Design review: a two-helix minibinder against a PDZ domain-containing protein from Nannocystis

The target is a PDZ domain-containing protein from the bacterium Nannocystis, and the sequence used here may be only part of it. PDZ domains are best known for gripping the tail ends of partner proteins. The binder is a 68-residue minibinder. Everything below is computed, not measured: a structure prediction model supplied the poses, and its own score of the interface, not a laboratory assay, decided how each mutant was judged.

Target sequence: MSARIILALSLLTACAEPNSGLDELRTRVAGLESQLKQAQVDIETLKGELEGARTLSKLLQDVGGAVTAETLRQPDPAMDLLDEPPETATEFSVARTLLAEDLLRQGRFVPAEKDGKLVGLKVFGIRNDSTLKAMGLKNGDVLLRVDGAPLESVESLPVILQALPQRDRISLDIERKTRPLTLTITVT
Starting binder, the first template: SNLTPETLRILQAMYRFTKEAFDAAKAKFERIERDGGSQAEIRSLERDLDEIAENTQNLIEDIEEAAQ

Structure prediction before any mutation:
Amino acid sequence: MSARIILALSLLTACAEPNSGLDELRTRVAGLESQLKQAQVDIETLKGELEGARTLSKLLQDVGGAVTAETLRQPDPAMDLLDEPPETATEFSVARTLLAEDLLRQGRFVPAEKDGKLVGLKVFGIRNDSTLKAMGLKNGDVLLRVDGAPLESVESLPVILQALPQRDRISLDIERKTRPLTLTITVT
Amino acid sequence: SNLTPETLRILQAMYRFTKEAFDAAKAKFERIERDGGSQAEIRSLERDLDEIAENTQNLIEDIEEAAQ
């Protein structure tokens, strides 16, 4: 093969190579699109089920039945720690300099309410290399308290996070998959 | 089931956040596919897709838990 043919083939390989990253990325994009479409459908299904369950509960109360919304929801499985195997890691060590980073940019915090009252902030979008992850937070956690203090608003979160580098030990009370958990962070 | 109005609202917020990030990443991919992209642009897209995949998986798990 002439040097021109080899060079042209290399350029085509760099731009349209069958094993280029573009084919892999296209597959990832299509897969995520399909998963998100299914998730949307599933959320709409849950919405319809919630609306149907609330209607049934109201009708049963009006007829004087003994069925309550609590009965329709099924009891939560074992909230008792005695019924569970040993938990995952709950003790962490994080360098003080990492706690001084802009932690609000490392994840997304959304109000979590119960009976119209704020009970905490659900966190998601936690970056893989983040300080939030190093503190033991996972996507889906509901942050309830920091050092025993309940979170009263989304607006208080920046002040609370900015104070963390001044602590020697941090306690996070969270809910993970409906279970209470306390993360203990030693500042180093 | 663990389905409450609050749980549904949280699932919807997680979906909306992840969908917006996905739409932006898809547009970035389509631009790179059409016009070519630097290695830095491709790596940036890969990081975006990694975050979207993690958030999508957590969303799916939370939906499944709510459906129990």
């Amino acid at each position: 093969m002439s040097a021109r043919i080899i060079l042209a083939l290399s350029l085509l390989t760099a731009c349209a190579e069958p094993n280029s990253g573009l084919d892999e990325l296209r597959t990832r994009v299509a897969g995520l699109e399909s998963q998100l479409k299914q998730a949307q459908v599933d959320i709409e299904t849950l919405k319809g089920e919630l609306e149907g369950a609330r209607t049934l509960s109201k009708l049963l109360q009006d007829v004087g039945g003994a069925v309550t919304a609590e009965t329709l929801r099924q009891p939560d499985p074992a909230m008792d720690l005695l019924d569970e195997p040993p938990e995952t890691a709950t003790e962490f060590s994080v360098a003080r300099t990492l706690l001084a980073e802009d932690l609000l940019r490392q994840g997304r915090f959304v109000p979590a309410e119960k009976d119209g009252k704020l009970v905490g902030l659900k966190v998601f979008g936690i970056r893989n290399d983040s300080t939030l992850k190093a503190m033991g937070l996972k996507n889906g956690d509901v942050l309830l308290r920091v050092d025993g203090a309940p979170l009263e608003s989304v607006e208080s979160l920046p002040v609370i996070l900015q104070a963390l580098p001044q602590r020697d030990r941090i306690s996070l009370d969270i809910e993970r998959k409906t279970r209470p958990l306390t993360l203990t962070i030693t500042v180093t | 089931s663990n389905l409450t109005p609050e749980t549904l609202r949280i699932l919807q917020a997680m979906y909306r956040f992840t969908k917006e990030a996905f739409d932006a990443a898809k547009a970035k991919f389509e631009r790179i596919e059409r016009d070519g992209g630097s290695q830095a642009e491709i790596r940036s897209l890969e990081r975006d897709l990694d975050e979207i995949a993690e958030n999508t998986q957590n969303l799916i798990e939370d939906i499944e838990e709510a459906a129990q």

The site is built mainly on a long target helix running from about L22 to R54. Its exposed face is greasy, with V29, L32, L36, A39, I43, L46 and L50 in a row, and charged residues such as R26, R28, E33 and K47 beside them. A second patch, made of strand and loop residues, includes R108, A112, E113, K122, F124, R127 and N139. The binder's two helices lay against both. In helix 1, L3, L8, L11, Y15, F22 and F29 followed the target helix, while E6, I10, M14 and F17 faced the second patch. In helix 2, L49, I52, T56, L59 and I63 added more greasy contact, and D50 and D62 formed salt bridges with R28 and K122.

The first mutant carried A21->R, in helix 1. The short version: likely no change, so the template stayed as it was. A21 had no steady target contact. The new arginine sat near the target's R127, and the binder's E51 gained contact with R127 and N128. The repulsion between two positive charges may have offset that gain.

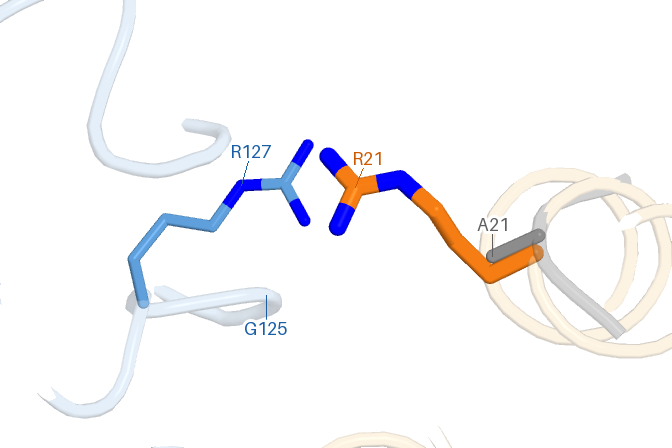
Close-up of A21->R near the target's G125 and R127, with the old side chain in gray, the new one in orange and the target's residues in blue. Throughout, dashed lines are the polar contacts of just the one model drawn; the text goes by what most predictions agree on, which may be fewer bonds.

The next mutant combined E6->S, I10->T, N58->D and D62->E. In terms of binding the target, the set presumably left the binder on par with the template, which was kept. S6 hydrogen-bonded to the backbone of E113, where E6 had rested against that residue. T10 still touched K122, and E62 kept the salt bridge to K122. D58 gained a hydrogen bond to N139, which N58 had only grazed. The swaps mostly preserved the chemistry, which may be why little moved.

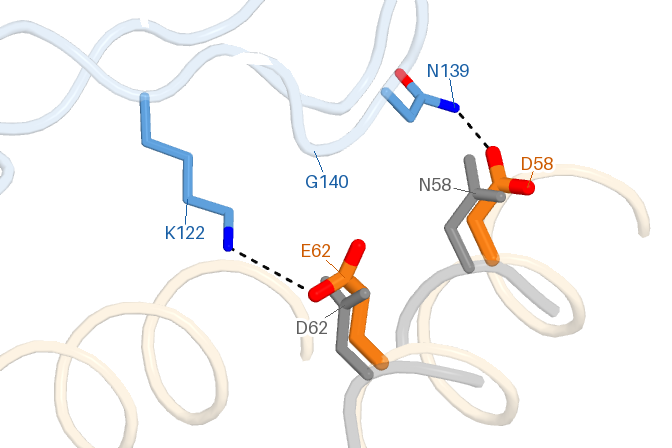
Close-up of N58->D and D62->E beside the target's K122, N139 and G140.

L49->G came next, in helix 2. In silico, this mutant's affinity was on par with the template, which did not change. L49 had rested against R28, V29 and L32. Glycine has no side chain to do that, but its backbone hydrogen-bonded to R28, as did the backbone of E46. Those polar contacts may have made up for the lost greasy ones.

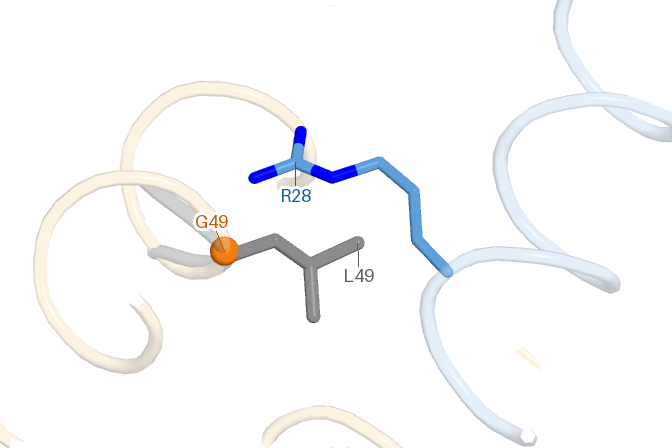
Close-up of L49->G near the target's R28, with the old binder laid onto the new pose.

K26->L altered a helix 1 residue that had leaned on V29 and formed a salt bridge with the target's E33. The short version: likely no change, and the template stood. L26 only brushed V29 and could not pair with E33. The salt bridge was probably worth little here, perhaps because water competes for exposed charges.

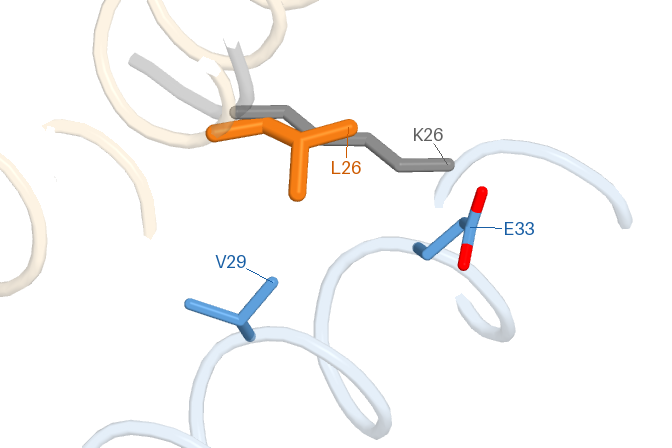
Close-up of K26->L beside the target's V29 and E33.

N2->V lay in the loop ahead of helix 1. In terms of binding the target, it presumably made a binder equal to the template, which was retained. Neither N2 nor V2 had a steady target contact, so the side chain probably had little to influence.

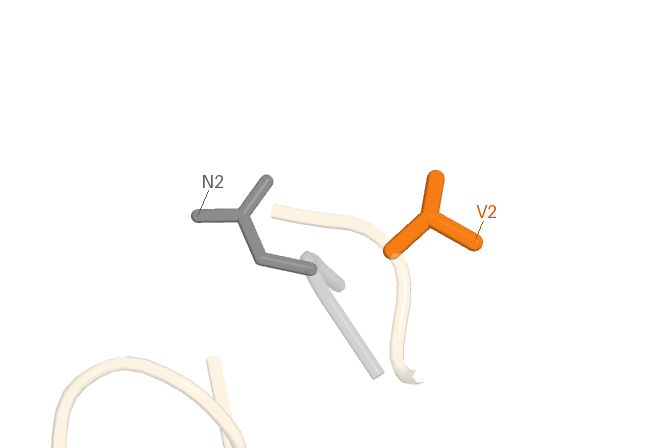
Close-up of N2->V, with the old binder laid onto the new pose and no target residue close enough to be drawn.

I60->V trimmed a helix 2 side chain that had rested against the target's Q35. In silico, affinity was on par with the template, and the change was not carried forward. V60 lost the Q35 contact, while E6 and E51 picked up contacts with A112, E113 and R127. A greasy side chain against a polar glutamine probably contributed little to begin with.

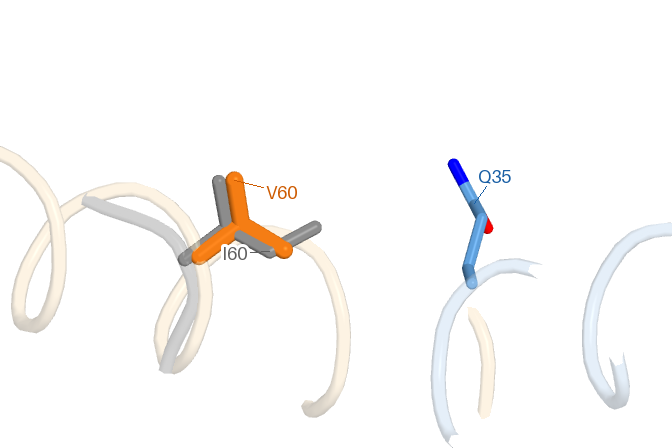
Close-up of I60->V near the target's Q35.

T56->I altered a helix 2 residue that touched Q35 and L36. The short version: likely better binding, and this mutant became the new template. I56 kept both contacts and added L32. E51 also reached R127 and the backbone of N128, and E54 formed a salt bridge with K133, while I52 and I60 lost their contacts with L32 and Q35. The likeliest reason is that a larger, fully greasy side chain suits the leucines here better than threonine does.

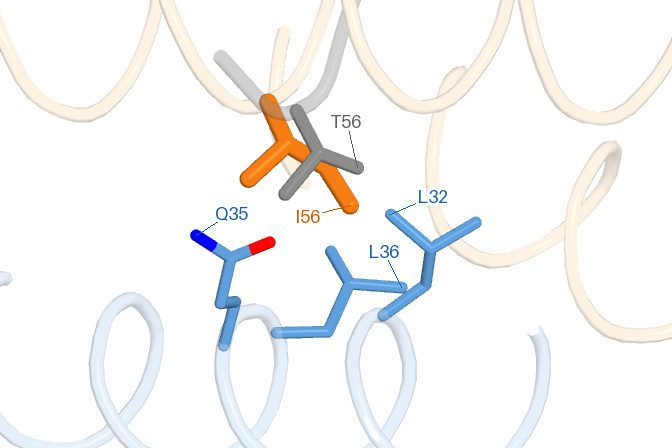
Close-up of T56->I against the target's L32, Q35 and L36.

F22->R altered a helix 1 residue that lay against V29, L32, E33 and L36. In terms of binding the target, it presumably made the binder inferior to the template, so F22 stayed. R22 formed a salt bridge with E33 and still touched L36, but lost V29 and L32, and F29 let go of V29 as well. A charged side chain is probably a poor replacement for an aromatic ring on so greasy a surface, even with an acid nearby to pair with.

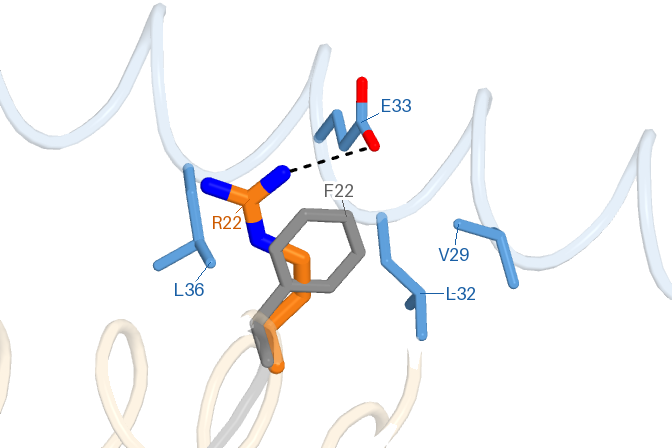
Close-up of F22->R among the target's V29, L32, E33 and L36.

Y15->I altered a helix 1 residue that touched L36, Q40 and I43 and hydrogen-bonded to Q40. In silico, this mutant's affinity declined relative to the template, and Y15 was kept. I15 stayed in contact with Q40 and I43 and gained A39, but L36 and the hydrogen bond were gone, and L59 lost A39. Isoleucine is greasy but cannot hydrogen-bond through its side chain, which may account for the drop.

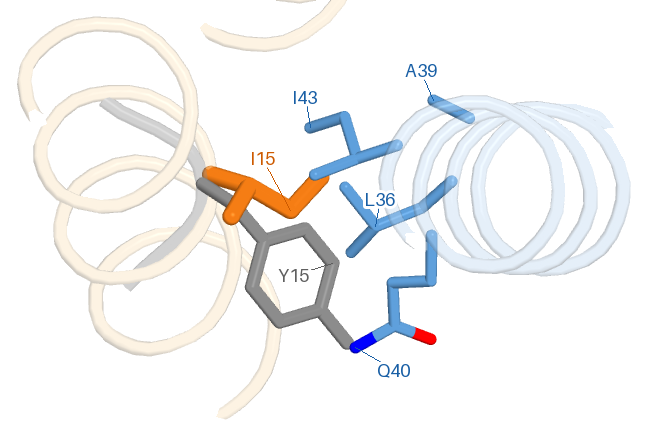
Close-up of Y15->I near the target's L36, A39, Q40 and I43.

The next mutant combined E6->S, F17->L, A21->R and Q39->E. The short version: likely better binding, and all four changes entered the template. S6 hydrogen-bonded to the backbone of E113, where E6 had put a like charge close by. L17 held on to R108 and F124 but gave up G125. R21 hydrogen-bonded to the backbone of G125, though it still sat near R127. R9 gained a salt bridge with E113, while E54 and N55 lost polar contacts. Residue 39 touched nothing before or after. Relief of the repulsion at E113 may have helped, but the four cannot be separated.

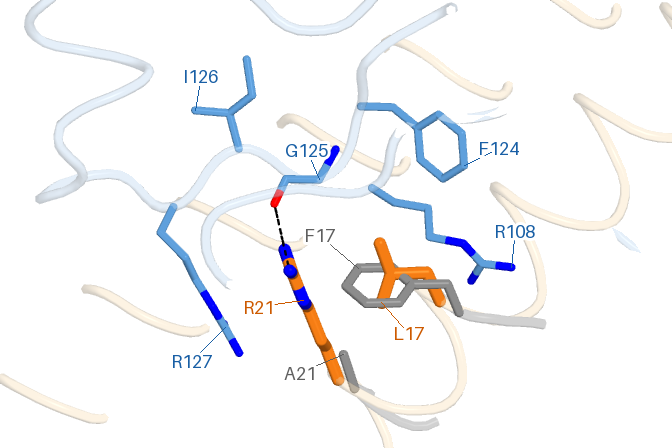
Close-up of F17->L and A21->R near the target's R108, F124, G125, I126 and R127.

L8->F, I32->V, R47->E and L49->Q were then changed together. In terms of binding the target, the set presumably made the binder inferior to the template, and none was kept. The whole pose shifted. F8 left K47 and L50 for G21, and Q49 left R28, V29 and L32 for L36, Q40 and the backbone of A39. V32 and E47 had little or no target contact. R9 lost its salt bridge with E113, and L11 lost I43. Putting a polar glutamine in place of a leucine may have contributed, but the set hides each change's share.

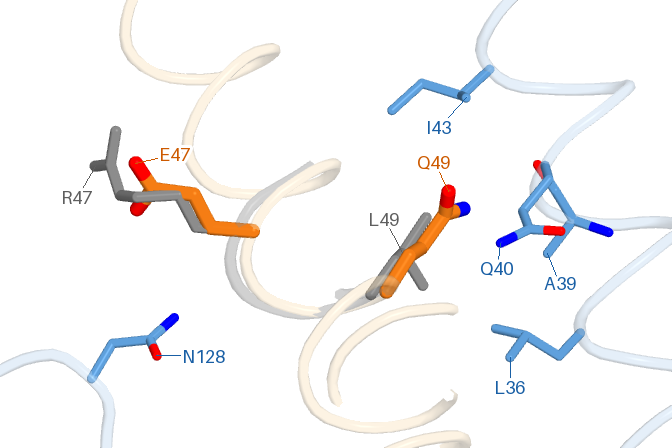
Close-up of R47->E and L49->Q near the target's L36, A39, Q40, I43 and N128, with the old binder laid onto the new pose.

Y15->H returned to the tyrosine position. In silico, affinity was on par with the template, which kept its tyrosine. H15 still hydrogen-bonded to Q40 and touched Q40 and I43, and it added a hydrogen bond to the backbone of L36, although K19 lost its contact with L36. Histidine is both aromatic and polar, which may be why it stood in better than isoleucine had.

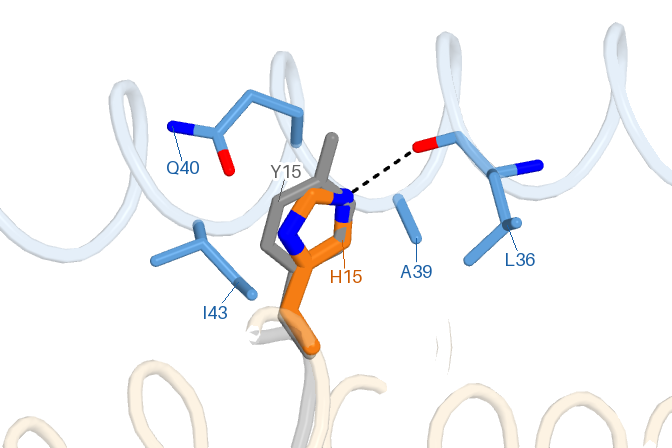
Close-up of Y15->H near the target's L36, A39, Q40 and I43.

R9->F removed the residue that formed a salt bridge with the target's E113. The short version: likely no change, and R9 stayed in the template. F9 merely grazed V110. As with K26, the lost salt bridge seems to have carried little weight, possibly because it was exposed to water.

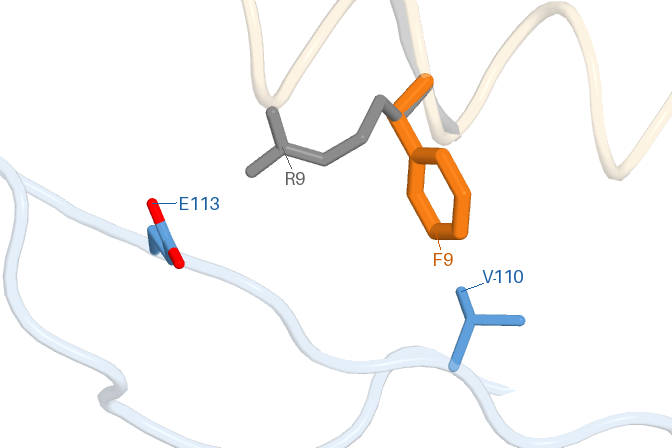
Close-up of R9->F near the target's V110 and E113.

N2->Y, T4->M, D50->Q and N58->L formed the next mutant. In terms of binding the target, it presumably fell short of the template, and nothing was carried forward. M4 gained contact with L50, but L8 lost its own. Q50 kept a hydrogen bond to R28 in place of D50's salt bridge, L58 rested against N139, and Y2 only skimmed D115. Losing the charge at residue 50 or the polar group at residue 58 may have hurt, but the combination leaves this open.

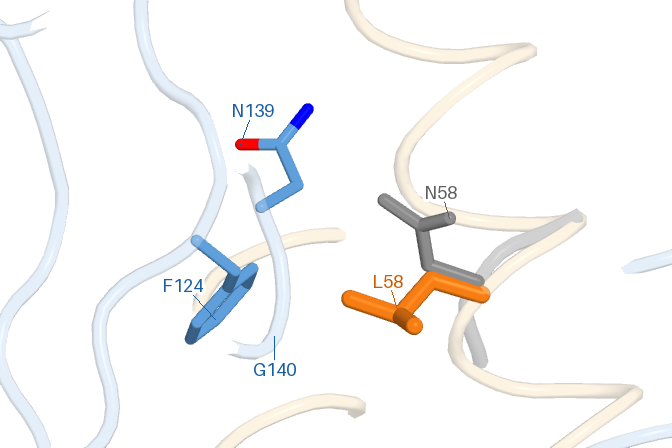
Close-up of N58->L near the target's F124, N139 and G140.

I52->V made a helix 2 side chain slightly smaller. In silico, affinity improved over the template, and V52 was carried forward. The contacts do not explain it: both side chains only skimmed L32, and E51 even lost its contact with N128.

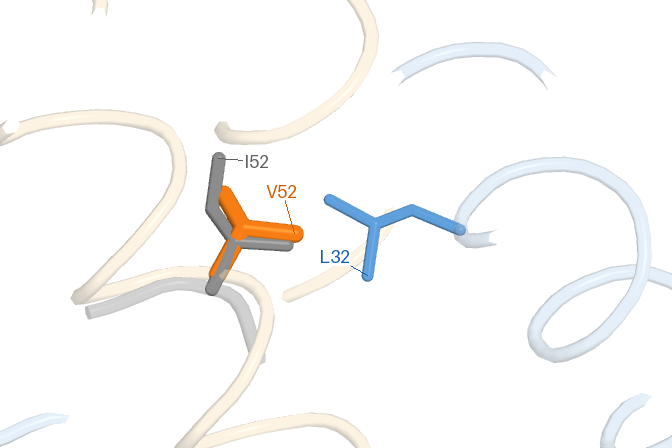
Close-up of I52->V near the target's L32.

N58->H altered a helix 2 residue resting against N139. The short version: likely much worse binding, so N58 was kept. H58 still touched N139, and the only recorded loss was S6's packing against E113. That seems too little to account for so large a drop, and the cause remains unclear.

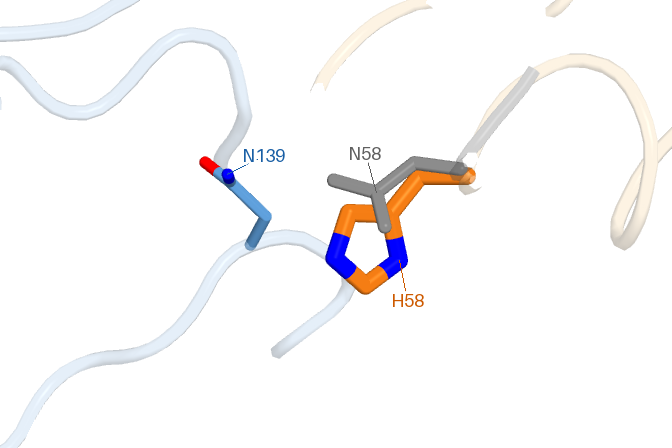
Close-up of N58->H beside the target's N139.

Y15->H was then tried again, now with V52 in the template. In terms of binding the target, it presumably made the binder inferior this time, and Y15 stayed. H15 kept L36, Q40 and I43 and hydrogen-bonded to the backbone of L36, but lost the side-chain hydrogen bond to Q40. That loss may matter, since the earlier histidine mutant had kept the bond and held level.

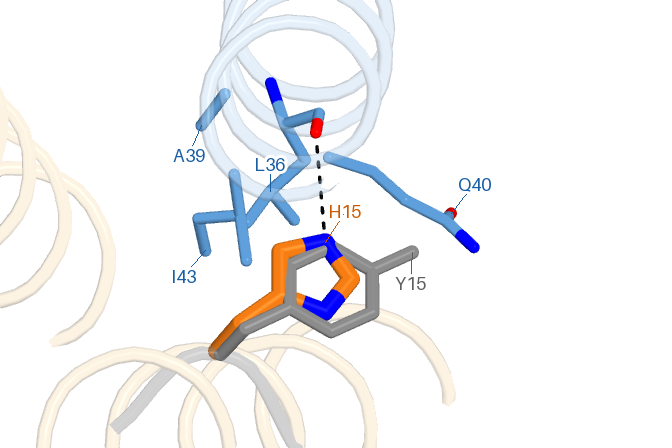
Close-up of Y15->H on the later template, near the target's L36, A39, Q40 and I43.

The last mutant combined F22->A, E51->Q, A53->G and N55->Y. In silico, affinity declined far below the template, and all four were dropped. A22 only brushed L36, losing V29, L32 and E33. Q51 lost E51's salt bridge with R127 and its hydrogen bond to the backbone of N128. G53 and Y55 had only slight contacts. Losing a large aromatic and a charge pair together plausibly hurt, but the shares cannot be divided.

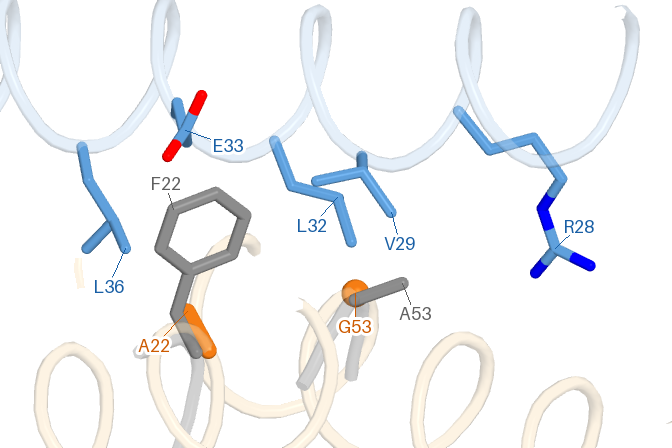
Close-up of F22->A and A53->G near the target's R28, V29, L32, E33 and L36.

The best design was therefore the template that came out of I52->V. It differs from the start by E6->S, F17->L, A21->R, Q39->E, I52->V and T56->I, and it was predicted to bind far better than the start.

Final binder: SNLTPSTLRILQAMYRLTKERFDAAKAKFERIERDGGSEAEIRSLERDLDEVAENIQNLIEDIEEAAQ

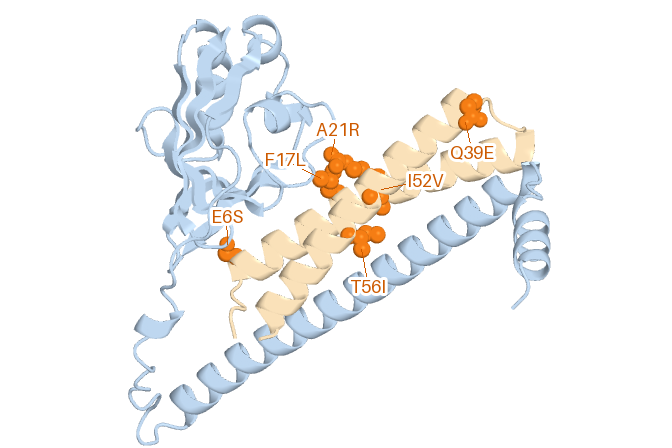
The whole final complex, with the target in pale blue, the binder in pale orange and the side chains that differ from the start shown as orange spheres.

For the next person, the predictions favor the following. The long target helix wants a continuous greasy face. Residue 22 should stay a large aromatic: arginine was predicted worse, and alanine appeared in a mutant that fell far behind. Residue 15 wants a ring that can also hydrogen-bond to Q40. Tyrosine was the safest choice, histidine was level once and worse once, and isoleucine was worse. Residue 56 favors isoleucine over threonine, against L32 and L36. Residue 52 favors valine over isoleucine, for reasons the contacts do not show. Residue 49 is unsettled, because glycine alone was tolerated while glutamine appeared only in a losing set.

Around the second patch, serine at 6, leucine at 17, arginine at 21 and glutamate at 39 are favored as a group. Arginine at 21 alone made no difference on the starting design, so none of the four should be credited singly. Asparagine is the safe choice at 58: histidine was predicted far worse, leucine sat in a losing set, and aspartate was tolerated within a neutral one. E51, facing R127, is worth keeping, though it was never tested alone. The salt bridges from K26 and R9 looked expendable, and residues 2 and 60 each accepted valine. Above all, avoid placing charge on, or cutting bulk from, the greasy center around residue 22, and do not assume that a new salt bridge will repay lost greasy contact.